Q: The target is an acylphosphatase from Jeotgalibaca, with this sequence: MENVKIVVQGKVQGVGFRYHTKTLADQIGILGTVENQSDGSVLIHASSNKEDLQTFVSQLKNKKPSFAVIDDVTVTTENDLPNYNSFKIVYP

The starting binder is a nanobody, numbered sequentially rather than by an antibody scheme: QVQLQESGGGLVQAGGSLRLSCAASGSTISNYAAGWYRQAPGKQREFVAISLDDESQYAGSVKGRFTISRDNAKNTVYLQMNSLEPEDTAVYYCNVDTSRSDYWGQGTQVTVSA

The predicted pose of the binder on its target:
């Protein structure tokens, strides 16, 4: 079980990206959250095995909505994420 | 904040057509991604179509049969559904993705009989 923080920068808010993220997460079996941040980025907390997390990050880039423009994806290992039992969109 | 109201659902025979409408109030939605999702009994809500900036994207299962469109003067999004099949039976939901939140309508039932 690996925990990661993923920050996605670009034209990624207001383009259906959060629901796209949840759909991919549910298909792969990723647990966690996705939320829009005030700086225009999208923050994802994700928990799964290493192989599924690698697939998830790849598909975020390759299966994104056509309107979304991804400028950068930063993935950082996290050790103190909650024990998620689903993948949810979170609102501030 | 945005309020969304779907209409146009109903019972139709296979091969028939329906046009769904999603009227938005509270804010103009022309600059946001707006789309349609559906949920059949016992299944997860699935993507159907999405529109932004005069571009559209469709689920593979509906491509060529369904058309999303907008009337910005009426602040409304439409889904024209042609060549309906029993497998299209679901509650159809309108969605608007703003930078602050997602907004959803209450849904409209579409039932396609053989």
């Amino acid at each position: 079980m690996e925990n990661v923080k993923i920050v996605v920068q670009g034209k990624v808010q207001g383009v259906g990206f959060r629901y796209h993220t949840k759909t991919l997460a549910d298909q792969i079996g990723i647990l966690g959250t996705v939320e829009n941040q005030s700086d225009g980025s999208v923050l994802i907390h994700a928990s799964s095995n290493k192989e599924d997390l690698q697939t998830f990050v790849s598909q975020l880039k390759n299966k994104k909505p056509s309107f979304a423009v991804i400028d950068d994806v930063t993935v950082t290992t996290e050790n103190d994420l909650p024990n998620y039992n689903s993948f949810k969109i979170v609102y501030p | 904040q945005v309020q969304l109201q779907e209409s146009g659902g109903g019972l139709v025979q296979a091969g028939g057509s329906l046009r769904l409408s999603c009227a938005a109030s509270g804010s103009t939605i022309s600059n946001y991604a707006a789309g349609w999702y559906r949920q059949a009994p016992g299944k997860q809500r699935e993507f159907v179509a999405i529109s932004l900036d005069d571009e559209s994207q469709y689920a593979g299962s509906v491509k060529g049969r369904f058309t999303i469109s907008r009337d910005n003067a009426k602040n409304t999004v439409y889904l024209q559904m042609n060549s309906l099949e029993p497998e299209d039976t679901a509650v159809y939901y309108c969605n608007v993705d703003t930078s602050r939140s997602d907004y959803w309508g209450q849904g409209t039932q579409v039932t396609v009989s053989a």

Where do they meet?

A: The nanobody covers the target's Gly14–Gly16 loop, helical Arg18 and Tyr19, strand residue Asn36, and loop residues Ser66, Phe67 and Tyr91. All structures and outcomes here are computed predictions, not assay results. Each variant is compared with the parent, the best design so far.

Q: The binder's Tyr32, in CDR1, has no steady contact with the target. What does Y32F do?

A: It ranks about level with the parent, which stays. Phenylalanine makes no lasting contact either, so the hydroxyl seems dispensable.

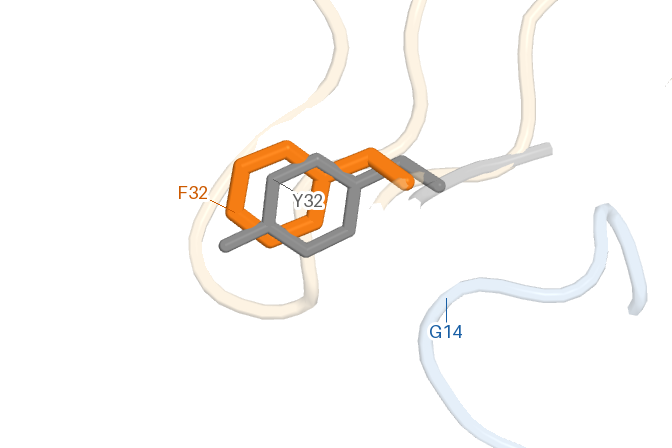
Y32F near target Gly14, with the old side chain gray, the new one orange and target residues blue. These views use one predicted model apiece and draw its polar contacts as dashes; only those that persist from model to model count as bonds in the text.

Q: Y32W+L52P changes that tyrosine along with CDR2's Leu52, which rests against the target's Phe67. How does it fare?

A: It underperforms in silico, and no reliable binding arrangement emerges. Proline could distort CDR2, or tryptophan could crowd CDR1; their effects cannot be separated.

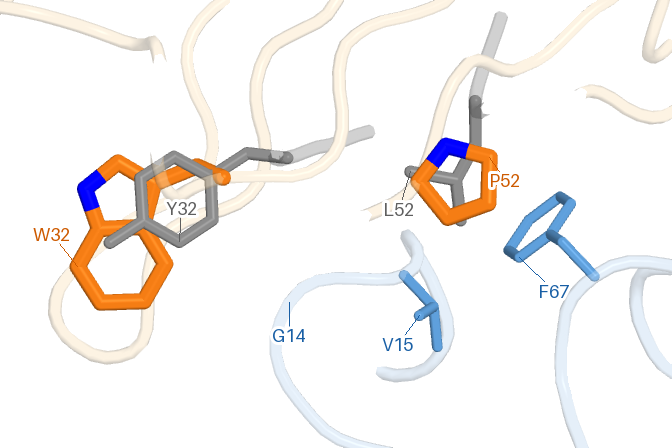
Y32W+L52P with target Gly14, Val15 and Phe67.

Q: What about S56E+R100F? CDR2's Ser56 grazes the target's Phe67, while CDR3's Arg100 brushes its Arg18, Tyr91 and Pro92.

A: The pair ranks lower, and its placement on the target is uncertain. Both mutations make the binder more negative, but either could be responsible.

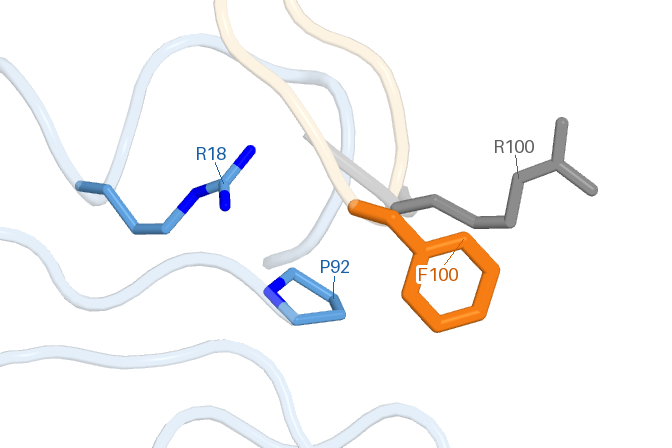
R100F with target Arg18 and Pro92.

Q: CDR3's Asp102 forms a salt bridge with the target's Arg18, and both hydrogen-bonds to and lies against its Tyr91. What happens with D102N?

A: It underperforms, with no dependable model of the complex. Asparagine keeps aspartate's size but lacks its charge, suggesting that the salt bridge matters.

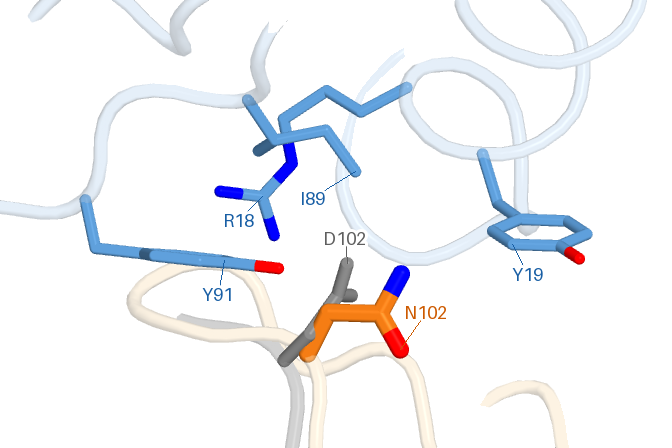
D102N with target Arg18, Tyr19, Ile89 and Tyr91.

Q: Glu55, in CDR2, leans on the target's Phe67. How does E55R compare?

A: The ranking hardly moves, and the parent stays. Arginine touches the same ring, so the contact probably uses the side chain's carbons rather than its charge.

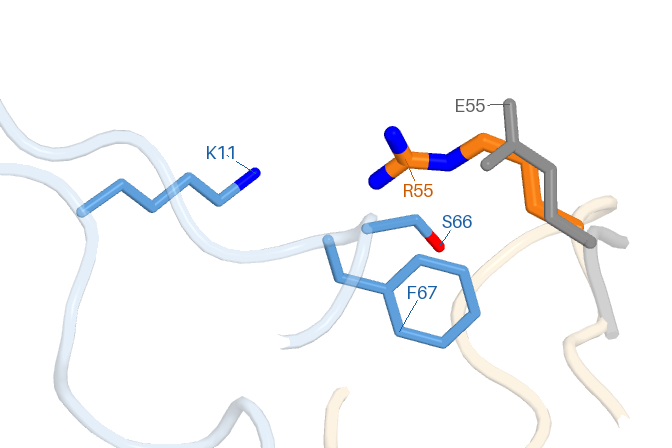
E55R with target Lys11, Ser66 and Phe67.

Q: And D102W, replacing the binder's aspartate that engages target Arg18 and Tyr91?

A: This ranks lower and yields no trustworthy docked structure. Tryptophan cannot form the salt bridge, a likely cost it shares with asparagine, and its bulk may add another.

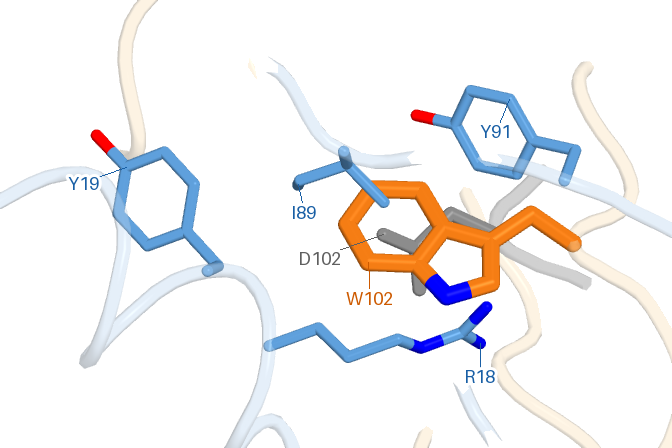
D102W with target Arg18, Tyr19, Ile89 and Tyr91.

Q: CDR3's Ser99 hydrogen-bonds through its backbone to the target's Asn36. What comes of S99A?

A: It performs much like the parent and is not adopted. Alanine keeps that bond, adds a backbone bond to target Arg18 and touches Gln13, while the binder's Arg45 loses its backbone bond to target Tyr19. Backbone bonds need no hydroxyl, which may explain the tolerance.

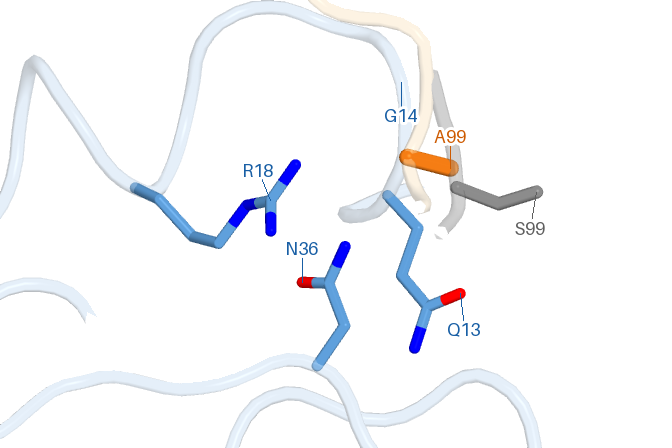
S99A with target Gln13, Gly14, Arg18 and Asn36.

Q: What does E55K do to the binder's glutamate beside target Phe67?

A: The ranking is essentially unchanged, so glutamate stays. Lysine also reaches the ring, again suggesting that either charge is acceptable.

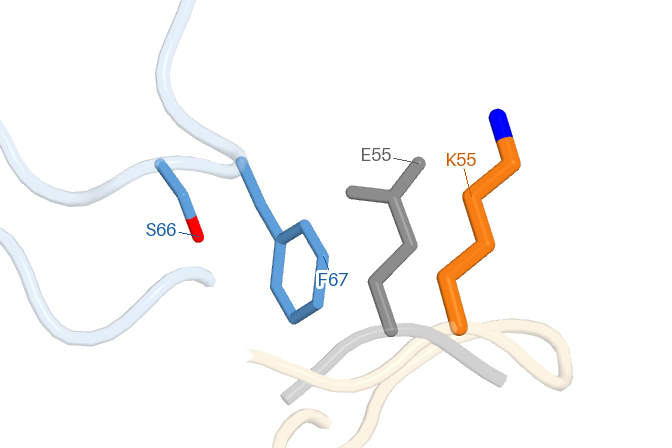
E55K with target Ser66 and Phe67.

Q: Ser101, in CDR3, touches the target's Tyr91 and makes a backbone hydrogen bond to its Arg18. How does S101Y do?

A: It outperforms in silico and becomes the parent. Tyrosine lies against Tyr91, plausibly offering that ring more surface than serine can. The backbone bond to Arg18 now comes from the binder's Arg100, which also settles against target Pro92, so a shift in the loop may contribute. The binder's Arg45 loses its bond to target Tyr19.

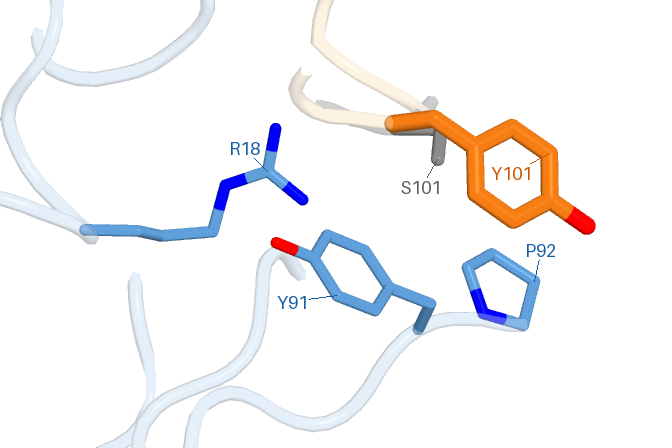
S101Y with target Arg18, Tyr91 and Pro92.

Q: In this parent, Asp102 still pairs with the target's Arg18 and bonds to its Tyr91. What about D102S?

A: The variant ranks lower. Serine touches Tyr91 but has neither the salt bridge nor the hydrogen bond. The binder's Thr98 gains a backbone bond to Arg18, while its Ser99 loses bonds to Arg18 and target Gly14. Neutral replacements of very different sizes all underperform, which points to the carboxylate.

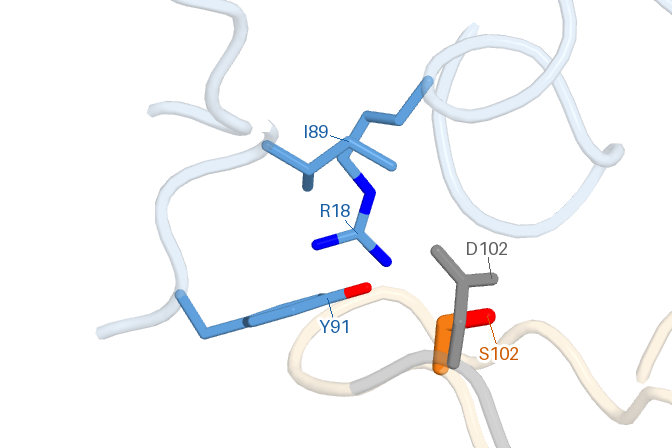
D102S with target Arg18, Ile89 and Tyr91.

Q: E55N puts a shorter, neutral side chain where the binder's glutamate meets target Phe67. What is the result?

A: It roughly ties, leaving the parent in place. Asparagine maintains the contact, so neither charge nor a long chain appears necessary.

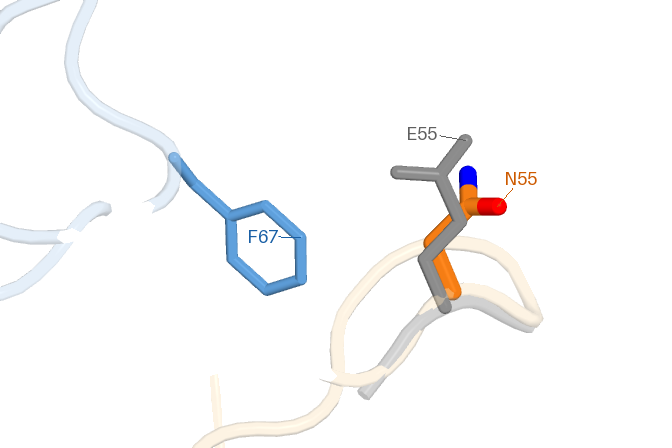
E55N with target Phe67.

Q: How about E55T+R100Y? The binder's Glu55 contacts target Phe67, and its Arg100 rests on target Pro92 with a backbone bond to Arg18.

A: This combination ranks far lower. The new residues keep the same contacts, which therefore do not explain the drop. Both variants with an aromatic residue at 100 underperform, but each carries another mutation, so that position is only a suspect.

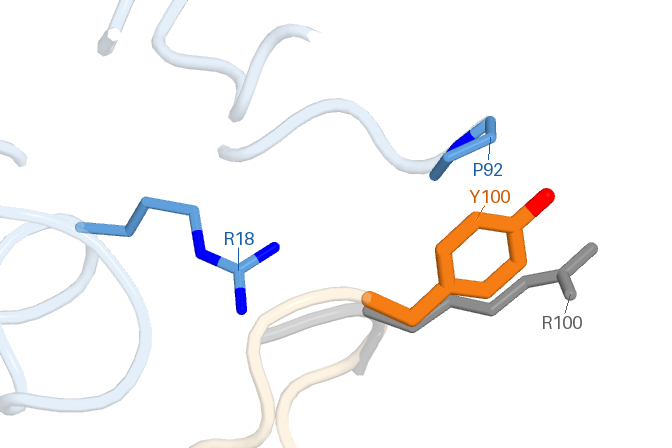
R100Y with target Arg18 and Pro92.

Q: And E55Y, swapping the binder's glutamate next to target Phe67 for an aromatic residue?

A: It underperforms the parent. Tyrosine still contacts Phe67, so no lost interaction accounts for this. Perhaps a rigid ring fits less easily than the flexible or smaller side chains tolerated here.

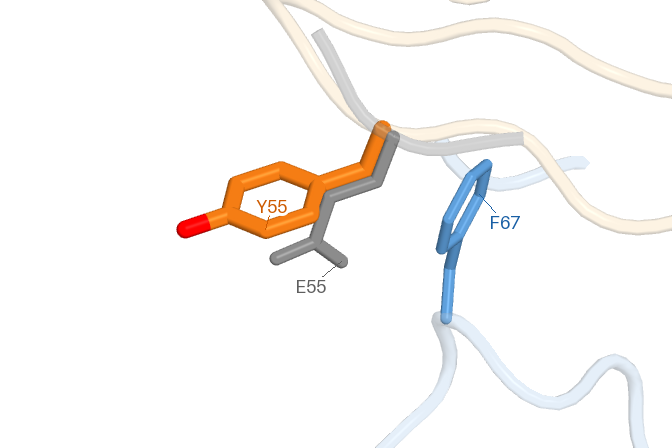
E55Y with target Phe67.

Q: The binder's Ser99 now hydrogen-bonds to the backbone of target Gly14, and uses its own backbone to bond to Arg18 and Asn36. What does S99K do?

A: It outperforms by a wide margin and becomes the parent. Lysine gives up the Gly14 bond, keeps the backbone bonds and lies along target Gln13 and Gly14. The binder's Gln57 also gains contact with target Pro65. Since alanine touches Gln13 without improving the ranking, lysine's longer reach may be what helps. Its charge could contribute, though no salt bridge appears.

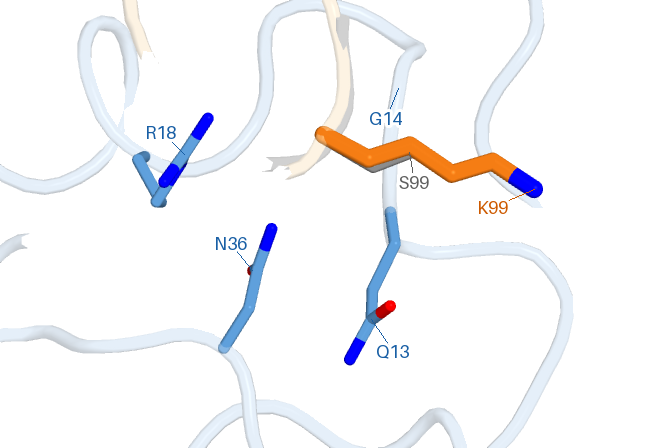
S99K with target Gln13, Gly14, Arg18 and Asn36.

Q: CDR2's Ile50 sits against the target's Phe67. How does I50V rank?

A: About the same, so it is not carried forward. The smaller valine still reaches Phe67. The binder's Gln44 gains a hydrogen bond to target Gln27 and its Arg45 meets target Tyr19, while its Ala33 and Gln57 lose touch with target Val15 and Pro65, respectively. These shifts may offset one another.

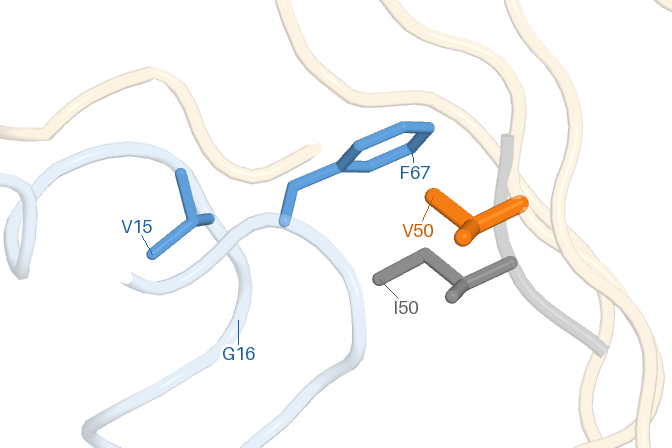
I50V with target Val15, Gly16 and Phe67.

Q: A33L+I50T changes that isoleucine beside target Phe67 together with CDR1's Ala33, which touches target Val15. What follows?

A: The pair ranks higher and becomes the parent. Leucine spans Val15 and Phe67, and threonine stays against Phe67. The binder's Gln57 also meets that ring, giving up its hydrogen bonding to target Ser66 and its contact with Pro65. Leucine may fill a hydrophobic gap while the smaller threonine makes room, but this variant cannot apportion the credit.

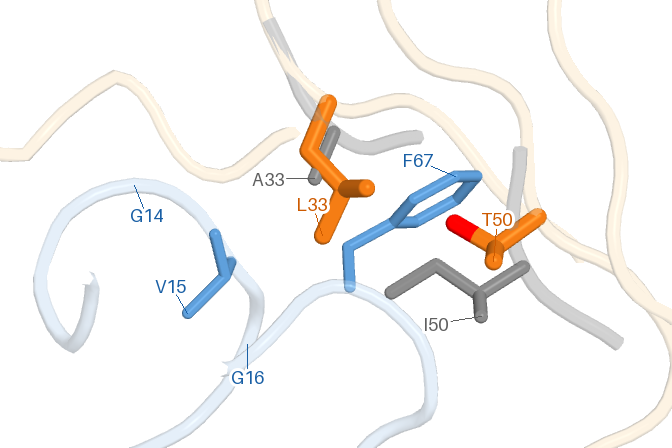
A33L+I50T with target Gly14, Val15, Gly16 and Phe67.

Q: What happens when L33S replaces the binder's leucine spanning target Val15 and Phe67?

A: The ranking falls. Serine only skims target Gly14 and Val15 and misses Phe67. The binder's Asp97 gains a bond to the Val15 backbone and contact with target Gly16, apparently without compensating. This supports a hydrophobic filling role for leucine, at least alongside Thr50.

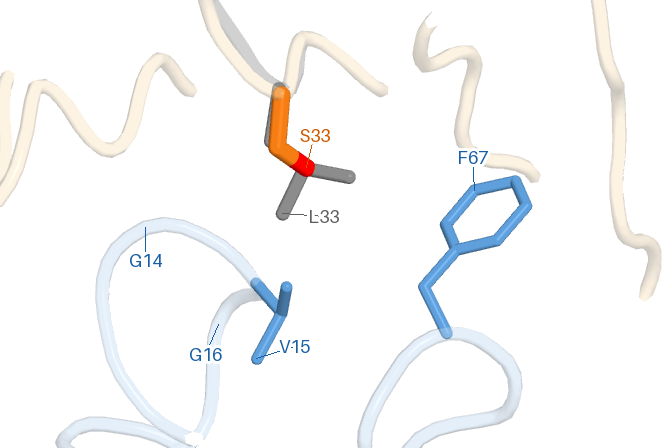
L33S with target Gly14, Val15, Gly16 and Phe67.

Q: The binder's Tyr101 lies against target Tyr91. How does Y101S, restoring the original residue, perform?

A: It underperforms in silico. Serine still touches Tyr91, but presumably covers less of it. Tyrosine is thus preferred in both the starting design and this parent.

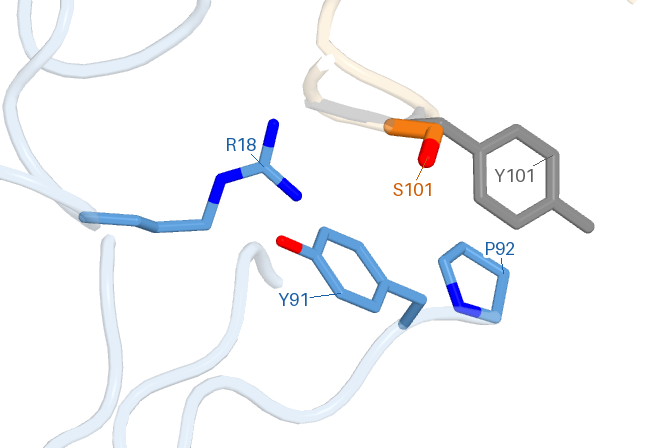
Y101S with target Arg18, Tyr91 and Pro92.

Q: CDR2's Asp53 makes only glancing contact with the target's Lys11. What about D53E?

A: There is no clear change, and the parent stays. Despite its extra length, glutamate finds no steady partner, suggesting that this position is peripheral.

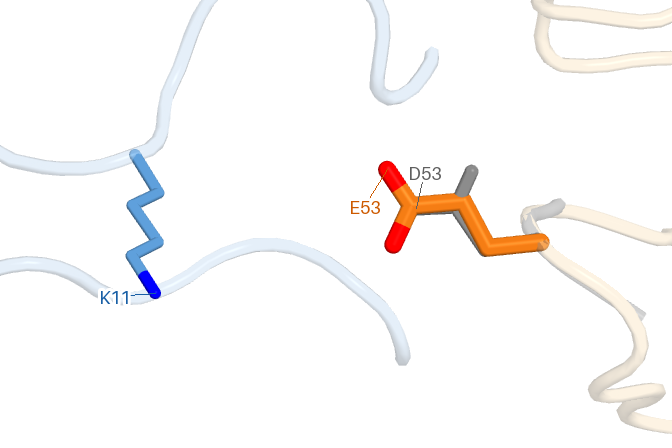
D53E with target Lys11.

Q: Which design is best overall?

A: The one carrying A33L+I50T+S99K+S101Y. It ranks far higher than the start, and its interface is predicted with confidence. Its sequence is: QVQLQESGGGLVQAGGSLRLSCAASGSTISNYLAGWYRQAPGKQREFVATSLDDESQYAGSVKGRFTISRDNAKNTVYLQMNSLEPEDTAVYYCNVDTKRYDYWGQGTQVTVSA

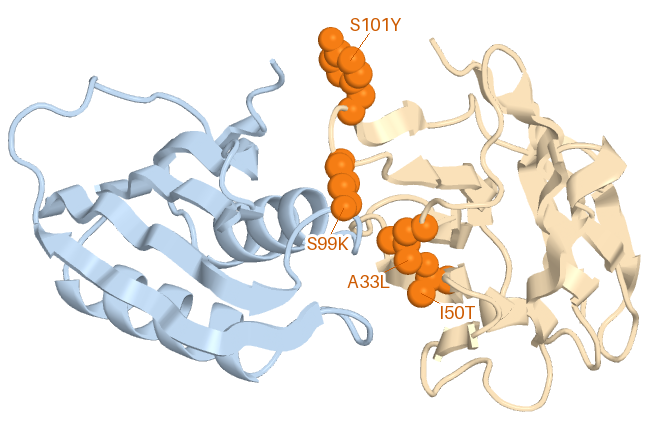
The whole final complex, with the target pale blue, the binder pale orange and side chains that differ from the start as orange spheres.

Q: What does this target want from a binder?

A: The predictions favor a CDR3 with aspartate at 102, pairing with target Arg18 and bonding to Tyr91, and tyrosine at 101 against that same ring. At 99 they favor lysine, lying along target Gln13 and Gly14 while its backbone bonds to Arg18 and Asn36. The binder's Asp97 also pairs with Arg18, and its framework Tyr37 and Trp104 rest on target Tyr19, though these roles are untested by mutation.

Around the target's Val15 and Phe67, the predictions favor hydrophobic bulk from leucine at 33, accompanied by threonine at 50, with the binder's Leu52 and Gln57 also meeting Phe67. Position 55 accepts either charge or a small amide, and conservative changes at 32 and 53 make little difference.

They disfavor a neutral residue at 102, serine at 33 or 101, and tyrosine at 55. Proline at 52, tryptophan at 32, glutamate at 56, threonine at 55 and aromatic residues at 100 also warrant caution, although each appears only in a lower-ranking pair.